# Reshaping a nanobody against a (2Fe-2S)-binding protein

A proline in a helical stretch of the target lies at the centre of this site, flanked by acidic side chains and proline-bearing loops. The target is a (2Fe-2S)-binding protein from Actinomycetes, possibly a single domain of it, and the binder is a nanobody. Every structure and change in binding described here is a computer prediction, not a measurement.

Target sequence: MPTVTFVSIDGSRHTADARVGESVMAAAVRNGVPGIIGECGGNASCATCHVYVGEDFMPLVGPPGDLEDDMLDLAVSDRRPTSRLSCQISVTDALNGLAVETPKEQP

Starting nanobody: QVQLQESGGGLVQAGGSLRLSCAASGSDLNIYAMGWYRQAPGKQRELVAAILNSGRTYYANSVKGRFTISRDNAANTVYLQMNSLKPEDTAVYYCNVYTIVDGRYLKEYWGQGTQVTVSS

This is the structural model for those sequences.
Amino acid sequence: MPTVTFVSIDGSRHTADARVGESVMAAAVRNGVPGIIGECGGNASCATCHVYVGEDFMPLVGPPGDLEDDMLDLAVSDRRPTSRLSCQISVTDALNGLAVETPKEQP
Amino acid sequence: QVQLQESGGGLVQAGGSLRLSCAASGSDLNIYAMGWYRQAPGKQRELVAAILNSGRTYYANSVKGRFTISRDNAANTVYLQMNSLKPEDTAVYYCNVYTIVDGRYLKEYWGQGTQVTVSS
Repeated sequence: MPTVTFVSIDGSRHTADARVGESVMAAAVRNGVPGIIGECGGNASCATCHVYVGEDFMPLVGPPGDLEDDMLDLAVSDRRPTSRLSCQISVTDALNGLAVETPKEQP
Repeated sequence: QVQLQESGGGLVQAGGSLRLSCAASGSDLNIYAMGWYRQAPGKQRELVAAILNSGRTYYANSVKGRFTISRDNAANTVYLQMNSLKPEDTAVYYCNVYTIVDGRYLKEYWGQGTQVTVSS
């Protein structure tokens, strides 16, 4: 199973087993990772699953699509080039070991 | 806008070598990452190798030890040295560049693709 590591601003780490084909948010919620809410159920209509993708994985993850890009602009005040909604990142074998940072505040 | 100029593809026999290059030019060249994808007929496009502005690199498992990515930061040019080529490396290879816009956004650019054909 691929693994995803969630790093909080205090440096604490939560490593979750993920299933190929599920979203990074779904893996976080299933594993009880703090700071990932997914208030809209993963439809990219809110930003409560916002993460910063680890820079090493940005070529694999890629930039957000148009809908997600708009939502990040509307709802995320501390948007960075690595910002993604974790509900829009599908787990693949290539993403094994993916690290993301959870923001201090979800919108 | 960013323009990408690819070169170096062609026909080569198995066990041979090719070197791909891709030069990025244009305004707003705040490059975050440069890399190469490939797509064989009937298959999905896959990331082959990438190099970040930090110098860190990524390689697909299928090419590790055979391919080397490098970049010339002054020329905004990325290279892919492909050694020990196999028929399964046959694909169209695409240059890919991410730039940072306004300190907040990634913008993605693609080359037109260059054919690499490895004969058995």

Residues are numbered sequentially along each chain, not by an antibody scheme. At the start, the nanobody's framework and CDR2 loop surround the target's Pro59 and Leu60, CDR1 meets Glu55 and Met58, and CDR3 reaches Pro63, Asp73 and Pro81. Each variant is built on the best design so far and compared with it. All changes are to the binder.

## 1. p.Arg104Gln and p.Glu108Asn

In CDR3, Arg104 grazes the target's Asp73, Val76, Ser77 and Arg79 to Pro81, while Glu108 rests on its Pro63. With both replaced, the variant ranks far lower and has no reliable pose. Each change removes a charge and shortens a side chain, but their effects cannot be separated.

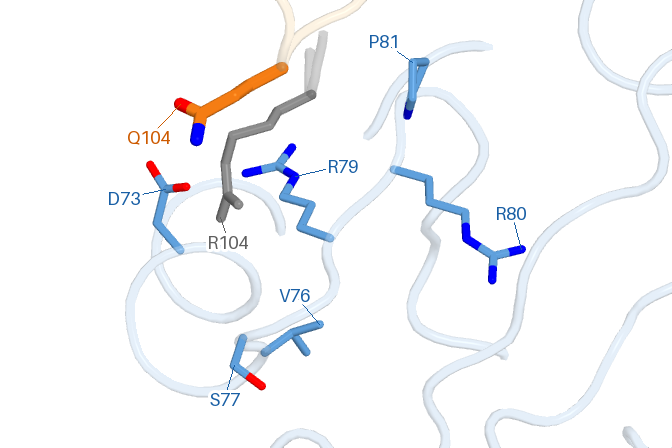
The p.Arg104Gln change, laid onto the earlier pose, with the old side chain gray, the new one orange, and target Asp73, Val76, Ser77 and Arg79 to Pro81 blue. Throughout, dashed lines are the polar contacts of just the one model drawn; the text counts only contacts that most of the models share.

## 2. p.Leu52Val

Leu52 in CDR2 lies against the target's Glu55 and Pro59. Valine leaves the ranking about level and is not kept. It touches the same residues, and the binder's Leu106 gains contact with target Met58. A smaller aliphatic side chain seems sufficient here.

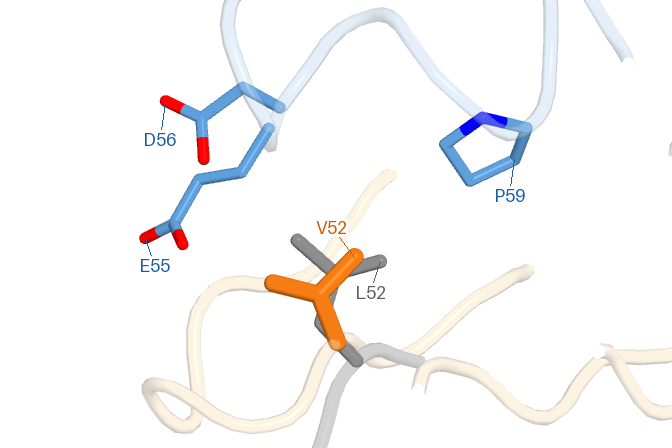
The p.Leu52Val change beside target Glu55, Asp56 and Pro59.

## 3. p.Leu52Lys and p.Tyr58Met

Leu52 changes again, now with the CDR2 residue Tyr58, which covers the target's Leu60. By the model, this variant is much less likely to bind. No dependable pose emerges. A charge beside target Pro59 or the loss of the ring over Leu60 could each spoil a nonpolar patch.

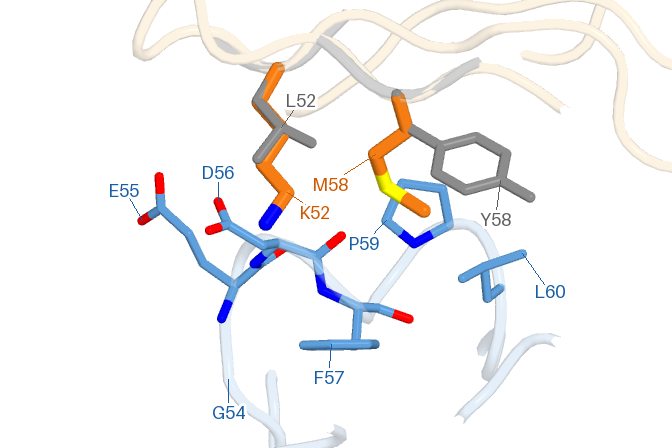
The p.Leu52Lys and p.Tyr58Met changes, laid onto the earlier pose, near target Gly54 to Phe57, Pro59 and Leu60.

## 4. p.Tyr32His and p.Ser54Lys

Tyr32 in CDR1 touches the target's Glu55 and Met58 and hydrogen-bonds to the Glu55 backbone. Ser54 in CDR2 also hydrogen-bonds to Glu55. The pair of changes ranks lower, with no trustworthy placement. Lysine looks a natural partner for glutamate, but any benefit may be outweighed by the smaller, more polar histidine beside Met58.

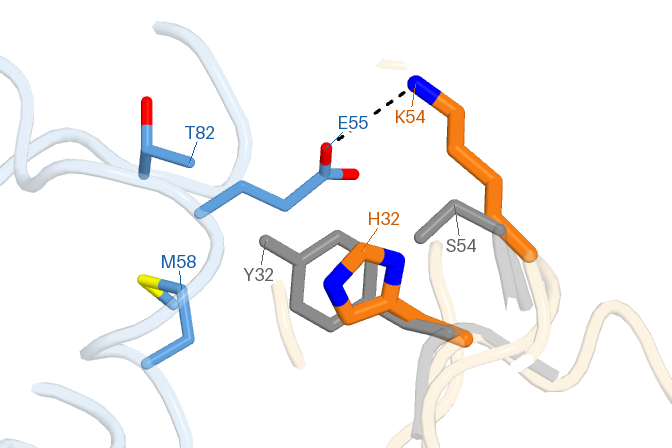
The p.Tyr32His and p.Ser54Lys changes near target Glu55, Met58 and Thr82.

## 5. p.Tyr98Glu and p.Glu108Met

Tyr98 and Glu108, both in CDR3, lean on the target's Pro63. Predicted binding becomes far less likely, and the pose is uncertain. Aromatic rings stack well on proline, so trading one for a carboxylate is a plausible cost, though Met108 may contribute.

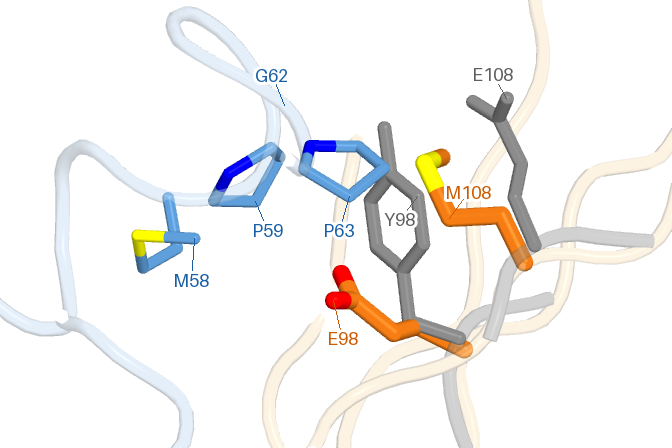
The p.Tyr98Glu and p.Glu108Met changes, laid onto the earlier pose, near target Met58, Pro59, Gly62 and Pro63.

## 6. p.Tyr105Arg

Tyr105 in CDR3 hydrogen-bonds to the target's Asp73 and lies against Asp73 and Arg79. Arginine ranks higher, making this the best design so far.

Arg105 forms salt bridges with the target's Asp69 and Asp73, and the binder's Arg104 settles against Arg79. The new positive charge also sits close to Arg79, but attraction to the aspartates apparently outweighs that repulsion.

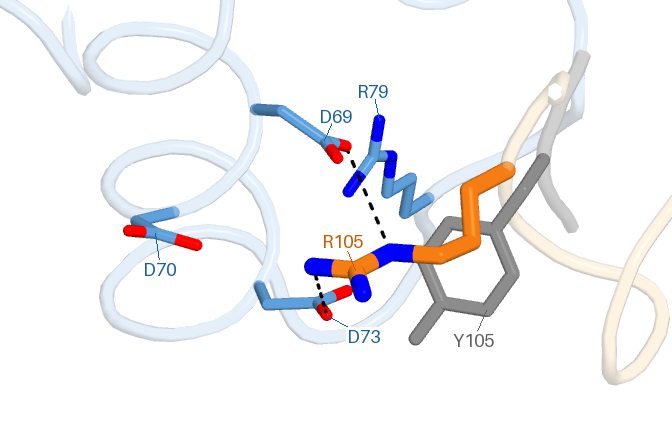
The p.Tyr105Arg change among target Asp69, Asp70, Asp73 and Arg79.

## 7. p.Leu52Phe

On the design carrying Arg105, Leu52 still touches the target's Glu55 and Pro59. The model rates the phenylalanine variant less likely to bind. The ring keeps those contacts and reaches target Asp56 too, so more contact is not automatically better. Since valine is tolerated, bulk beside these acidic residues may be the difficulty.

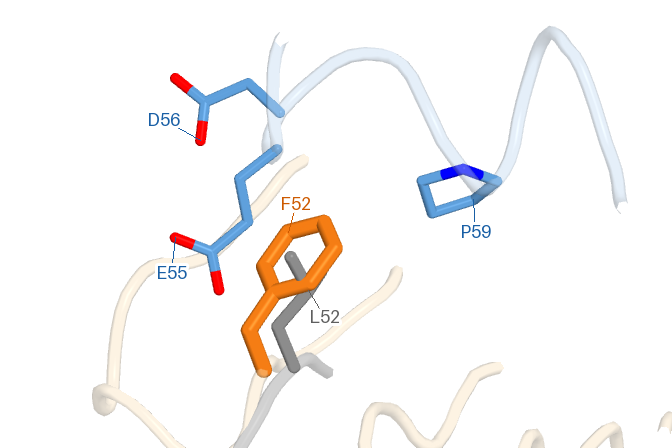
The p.Leu52Phe change beside target Glu55, Asp56 and Pro59.

## 8. p.Tyr32Phe, p.Arg105Tyr and p.Glu108Met

In the best design so far, Tyr32 rests on the target's Met58, Arg105 pairs with Asp69 and Asp73, and Glu108 touches Pro63. Changing all three lowers the ranking.

Phe32 contacts Glu55 and Met58, and Met108 stays on Pro63. Tyr105 recovers its original contacts without the salt bridges, while the binder's Arg104 comes off target Arg79. Undoing the gain of variant 6 probably accounts for at least part of the drop.

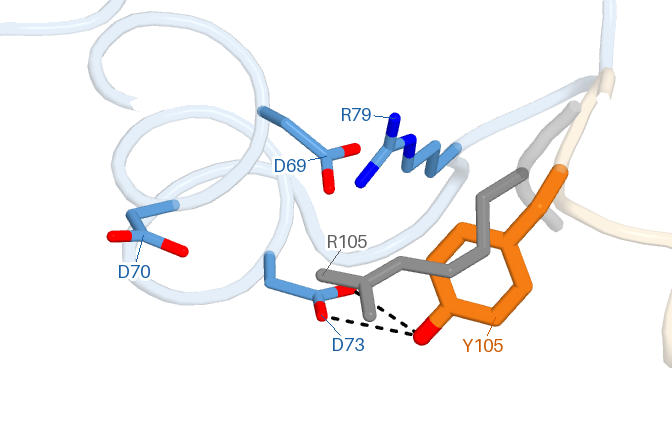
The p.Arg105Tyr change among target Asp69, Asp70, Asp73 and Arg79.

## 9. p.Glu108Ile

Here Glu108, which lies against the target's Pro63, changes alone. The variant ranks lower. Isoleucine still touches Pro63, so the contacts do not explain the loss. Glutamate's charge or flexibility may matter, which would fit the earlier variants replacing it.

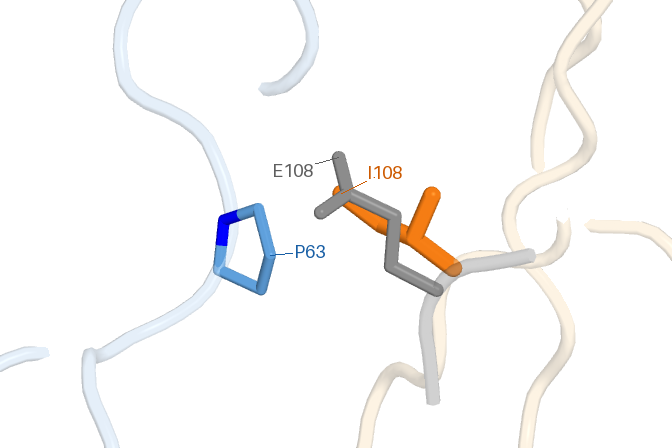
The p.Glu108Ile change next to target Pro63.

## 10. p.Asp102Asn and p.Arg105Tyr

Asp102 in CDR3 has no lasting contact with the target, whereas Arg105 bridges to its Asp69 and Asp73. By the model, the double change makes binding less likely.

Asn102 makes no steady contact either. Tyr105 hydrogen-bonds to Asp73, but the salt bridges from both position 105 and Arg104 disappear. Added contacts from the binder's Tyr32 to target Glu55, and Leu52 to Asp56, apparently do not compensate. The effect of Asn102 itself remains unknown.

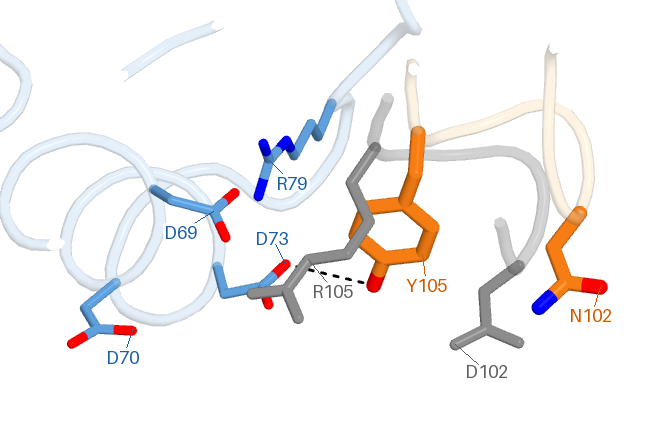
The p.Arg105Tyr and p.Asp102Asn changes, with target Asp69, Asp70, Asp73 and Arg79.

## 11. p.Tyr32Phe and p.Arg56Asn

Tyr32 lies on the target's Met58, and Arg56 in CDR2 forms a salt bridge with the target's Asp56. This variant is more likely to bind, by the model, and both changes join Arg105 in the best design so far.

Phe32 touches the target's Glu55, Met58 and Thr82, while Asn56 hydrogen-bonds to Asp56 and sits against it. Losing the hydroxyl may let the ring settle better, and a short amide may serve as well as a mobile arginine. Neither change is tested alone.

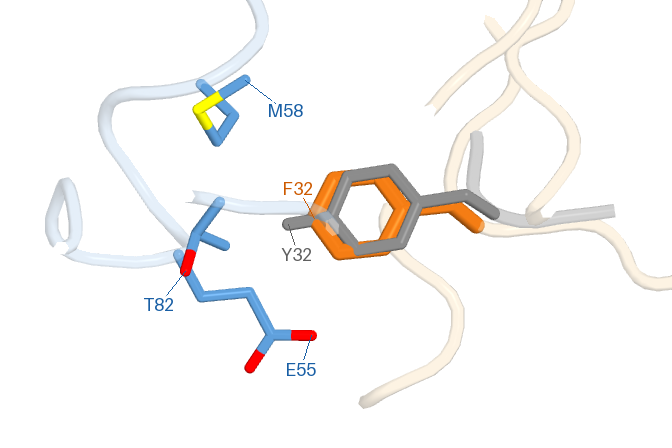
The p.Tyr32Phe change beside target Glu55, Met58 and Thr82.

## 12. p.Leu106Glu

Leu106 in CDR3 rests against the target's Pro81. Glutamate ranks far lower, and the model finds no convincing pose. The likely cause is a carboxylate placed among the nonpolar side chains of the target's Met58, Pro63 and Pro81, where little would repay the loss of its surrounding water.

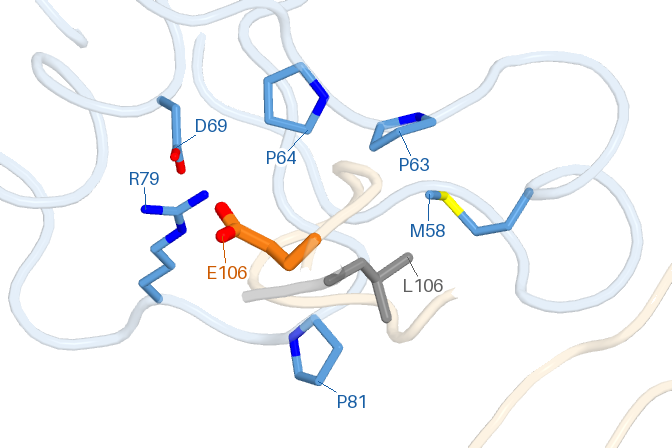
The p.Leu106Glu change, laid onto the earlier pose, near target Met58, Pro63, Pro64, Asp69, Arg79 and Pro81.

## 13. p.Asp102Gly and p.Leu106Met

Asp102 has no steady partner on the target, and Leu106 touches its Pro81. Together the changes make predicted binding much less likely and leave the pose unresolved. Methionine preserves the nonpolar character, while glycine could loosen CDR3, but this variant alone cannot show which is responsible.

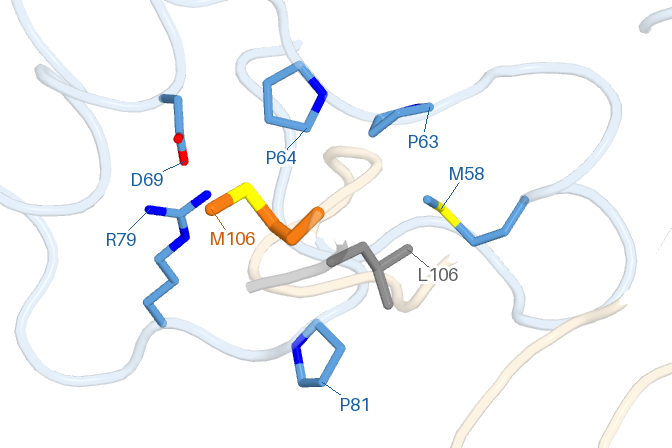
The p.Leu106Met change, laid onto the earlier pose, near target Met58, Pro63, Pro64, Asp69, Arg79 and Pro81.

## 14. p.Ala33Met, p.Ser54Arg and p.Leu106Met

Ala33 in CDR1 makes no steady contact, Ser54 now only brushes the target's Glu55, and Leu106 lies on Pro81. The combination ranks higher, and all three changes enter the best design so far.

Met33 reaches the target's Pro59, Arg54 forms a salt bridge with Glu55, and Met106 spans Met58, Pro63 and Pro81. The binder's Tyr98 gains a hydrogen bond to the Pro59 backbone and contact with Gly62. Meanwhile Phe32 leaves target Thr82, and Arg104 loses hydrogen bonds to the backbone of Val76 and Ser77.

Fuller nonpolar packing and a matched charge plausibly explain the gain, though no single change can be credited. Methionine is evidently acceptable at position 106 in this setting.

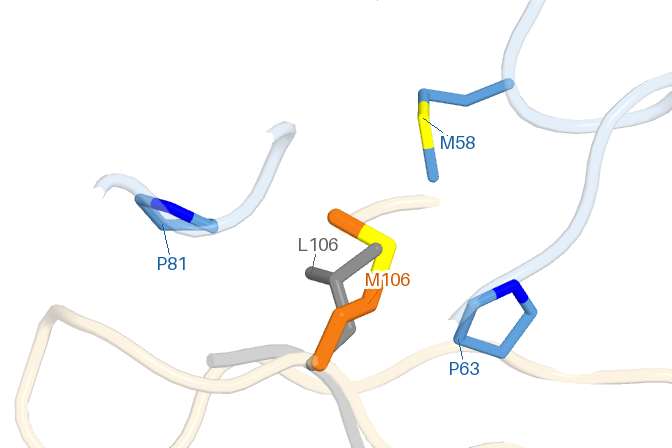
The p.Leu106Met change among target Met58, Pro63 and Pro81.

## 15. p.Asn53Ser and p.Thr99Val

Neither Asn53 in CDR2 nor Thr99 in CDR3 touches the target consistently. The ranking is essentially unchanged, and the changes are not kept. The new residues also stay clear of the target, which fits the lack of effect.

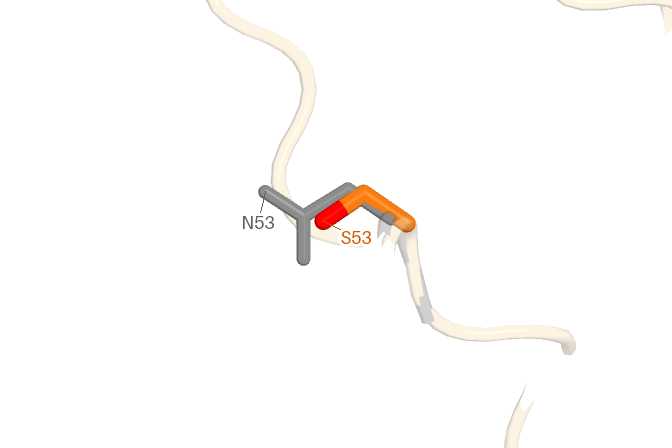
The p.Asn53Ser change, with no target residue close enough to draw.

## 16. p.Asp102Gly

Asp102, still without a steady target contact, now changes by itself. The variant ranks far lower and has no reliable pose. Lost side-chain contacts with the target cannot explain this. Aspartate may help shape the CDR3 turn, which glycine would make more flexible. That points to Gly102 as the likely problem in variant 13.

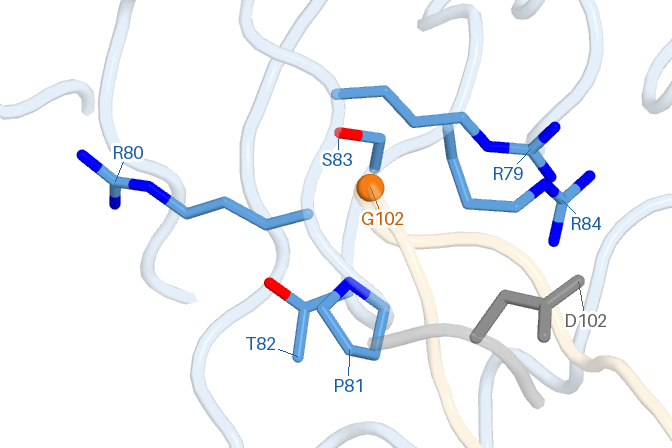
The p.Asp102Gly change, laid onto the earlier pose, near target Arg79 to Arg84.

## 17. p.Phe32His, p.Gly103Met and p.Arg105His

Phe32 lies against the target's Glu55 and Met58, Gly103 in CDR3 skims Pro81, and Arg105 pairs with Asp69 and Asp73. The model judges this variant far less likely to bind.

His32 loses Met58, and Met103 merely grazes Arg79 to Pro81. His105 hydrogen-bonds to Asp73 and Arg79 but forms no salt bridge. The binder's Arg104 regains its bonds to the target's Val76 and Ser77 backbone, while Tyr98 loses its hold on Pro59. Weaker charge pairing and poorer packing probably both contribute.

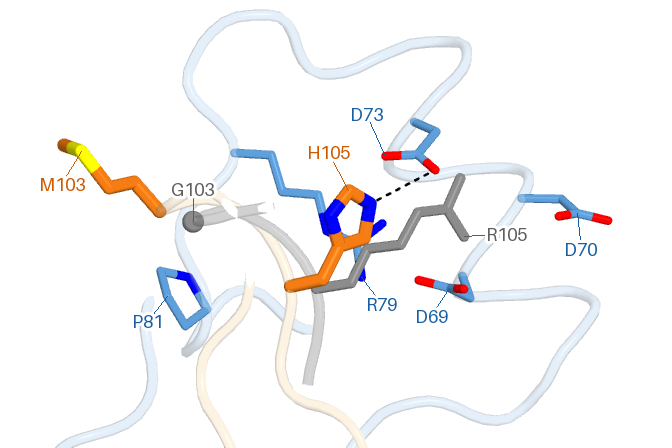
The p.Arg105His and p.Gly103Met changes near target Asp69, Asp70, Asp73, Arg79 and Pro81.

## 18. p.Asp28Asn

Asp28 in CDR1 has no regular contact with the target. Asparagine ranks about the same and is not carried forward. It makes no steady contact either, so this charge seems to matter little.

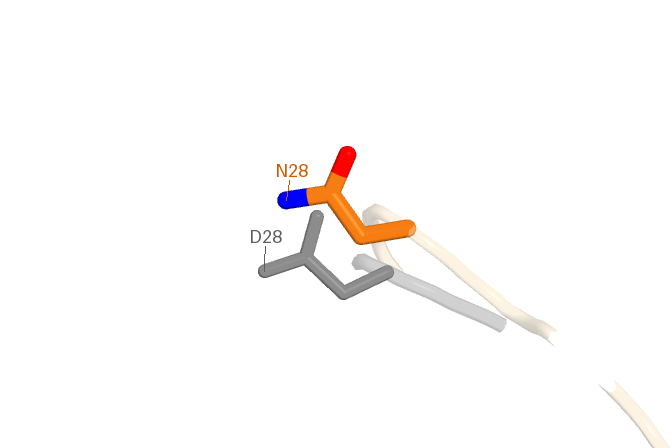
The p.Asp28Asn change, with no target residue close enough to draw.

## 19. p.Asn53Ser and p.Asp102Gly

Asn53 and Asp102 both lack steady target contacts. Replacing them ranks far lower. The new residues make none either, yet the binder's Tyr98 loses its hydrogen bond and packing with target Pro59. Because Ser53 is tolerated in variant 15 and Gly102 is costly alone, glycine is the probable cause, perhaps by unsettling CDR3.

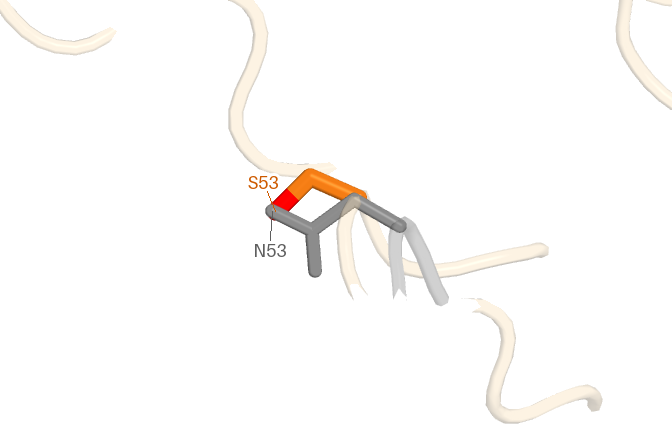
The p.Asn53Ser change, with no target residue near enough to show.

## What the target wants from a binder

The best design overall is variant 14, carrying p.Tyr32Phe, p.Ala33Met, p.Ser54Arg, p.Arg56Asn, p.Tyr105Arg and p.Leu106Met. It ranks far higher than the starting nanobody, and its predicted interface is moderately confident.

Final nanobody: QVQLQESGGGLVQAGGSLRLSCAASGSDLNIFMMGWYRQAPGKQRELVAAILNRGNTYYANSVKGRFTISRDNAANTVYLQMNSLKPEDTAVYYCNVYTIVDGRRMKEYWGQGTQVTVSS

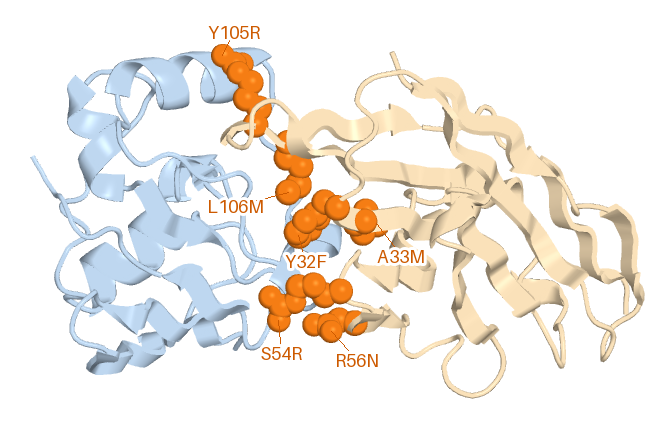
The whole final complex, with the target pale blue, the binder pale orange and the side chains that differ from the start as orange spheres.

The predictions favor nonpolar cover over the middle of the site. The binder's Met33, Leu47, Ala50, Leu52 and Tyr98 surround target Pro59, with Tyr37 and Tyr98 hydrogen-bonding to its backbone. The binder's Tyr58 covers target Leu60, Phe32 meets Met58, and Ile100 meets Pro81. A nonpolar side chain at binder position 106, here methionine, fills the space between the target's Met58, Pro63 and Pro81.

Around the acidic edges, the predictions favor positive or hydrogen-bonding partners. The clearest case is the binder's Arg105 facing target Asp69 and Asp73, supported by Arg104. The binder's Arg54 against target Glu55, and Asn56 against Asp56, also fit, although they rank higher only in combination with other changes.

The model disfavors glutamate at binder position 106, phenylalanine at 52 and giving up arginine at 105. Histidine at 32 and charges at 52 or 98 are suspect, but appear only alongside other changes. The predictions also favor keeping Glu108 and avoiding glycine in place of Asp102, a residue that seems to matter without steadily touching the target.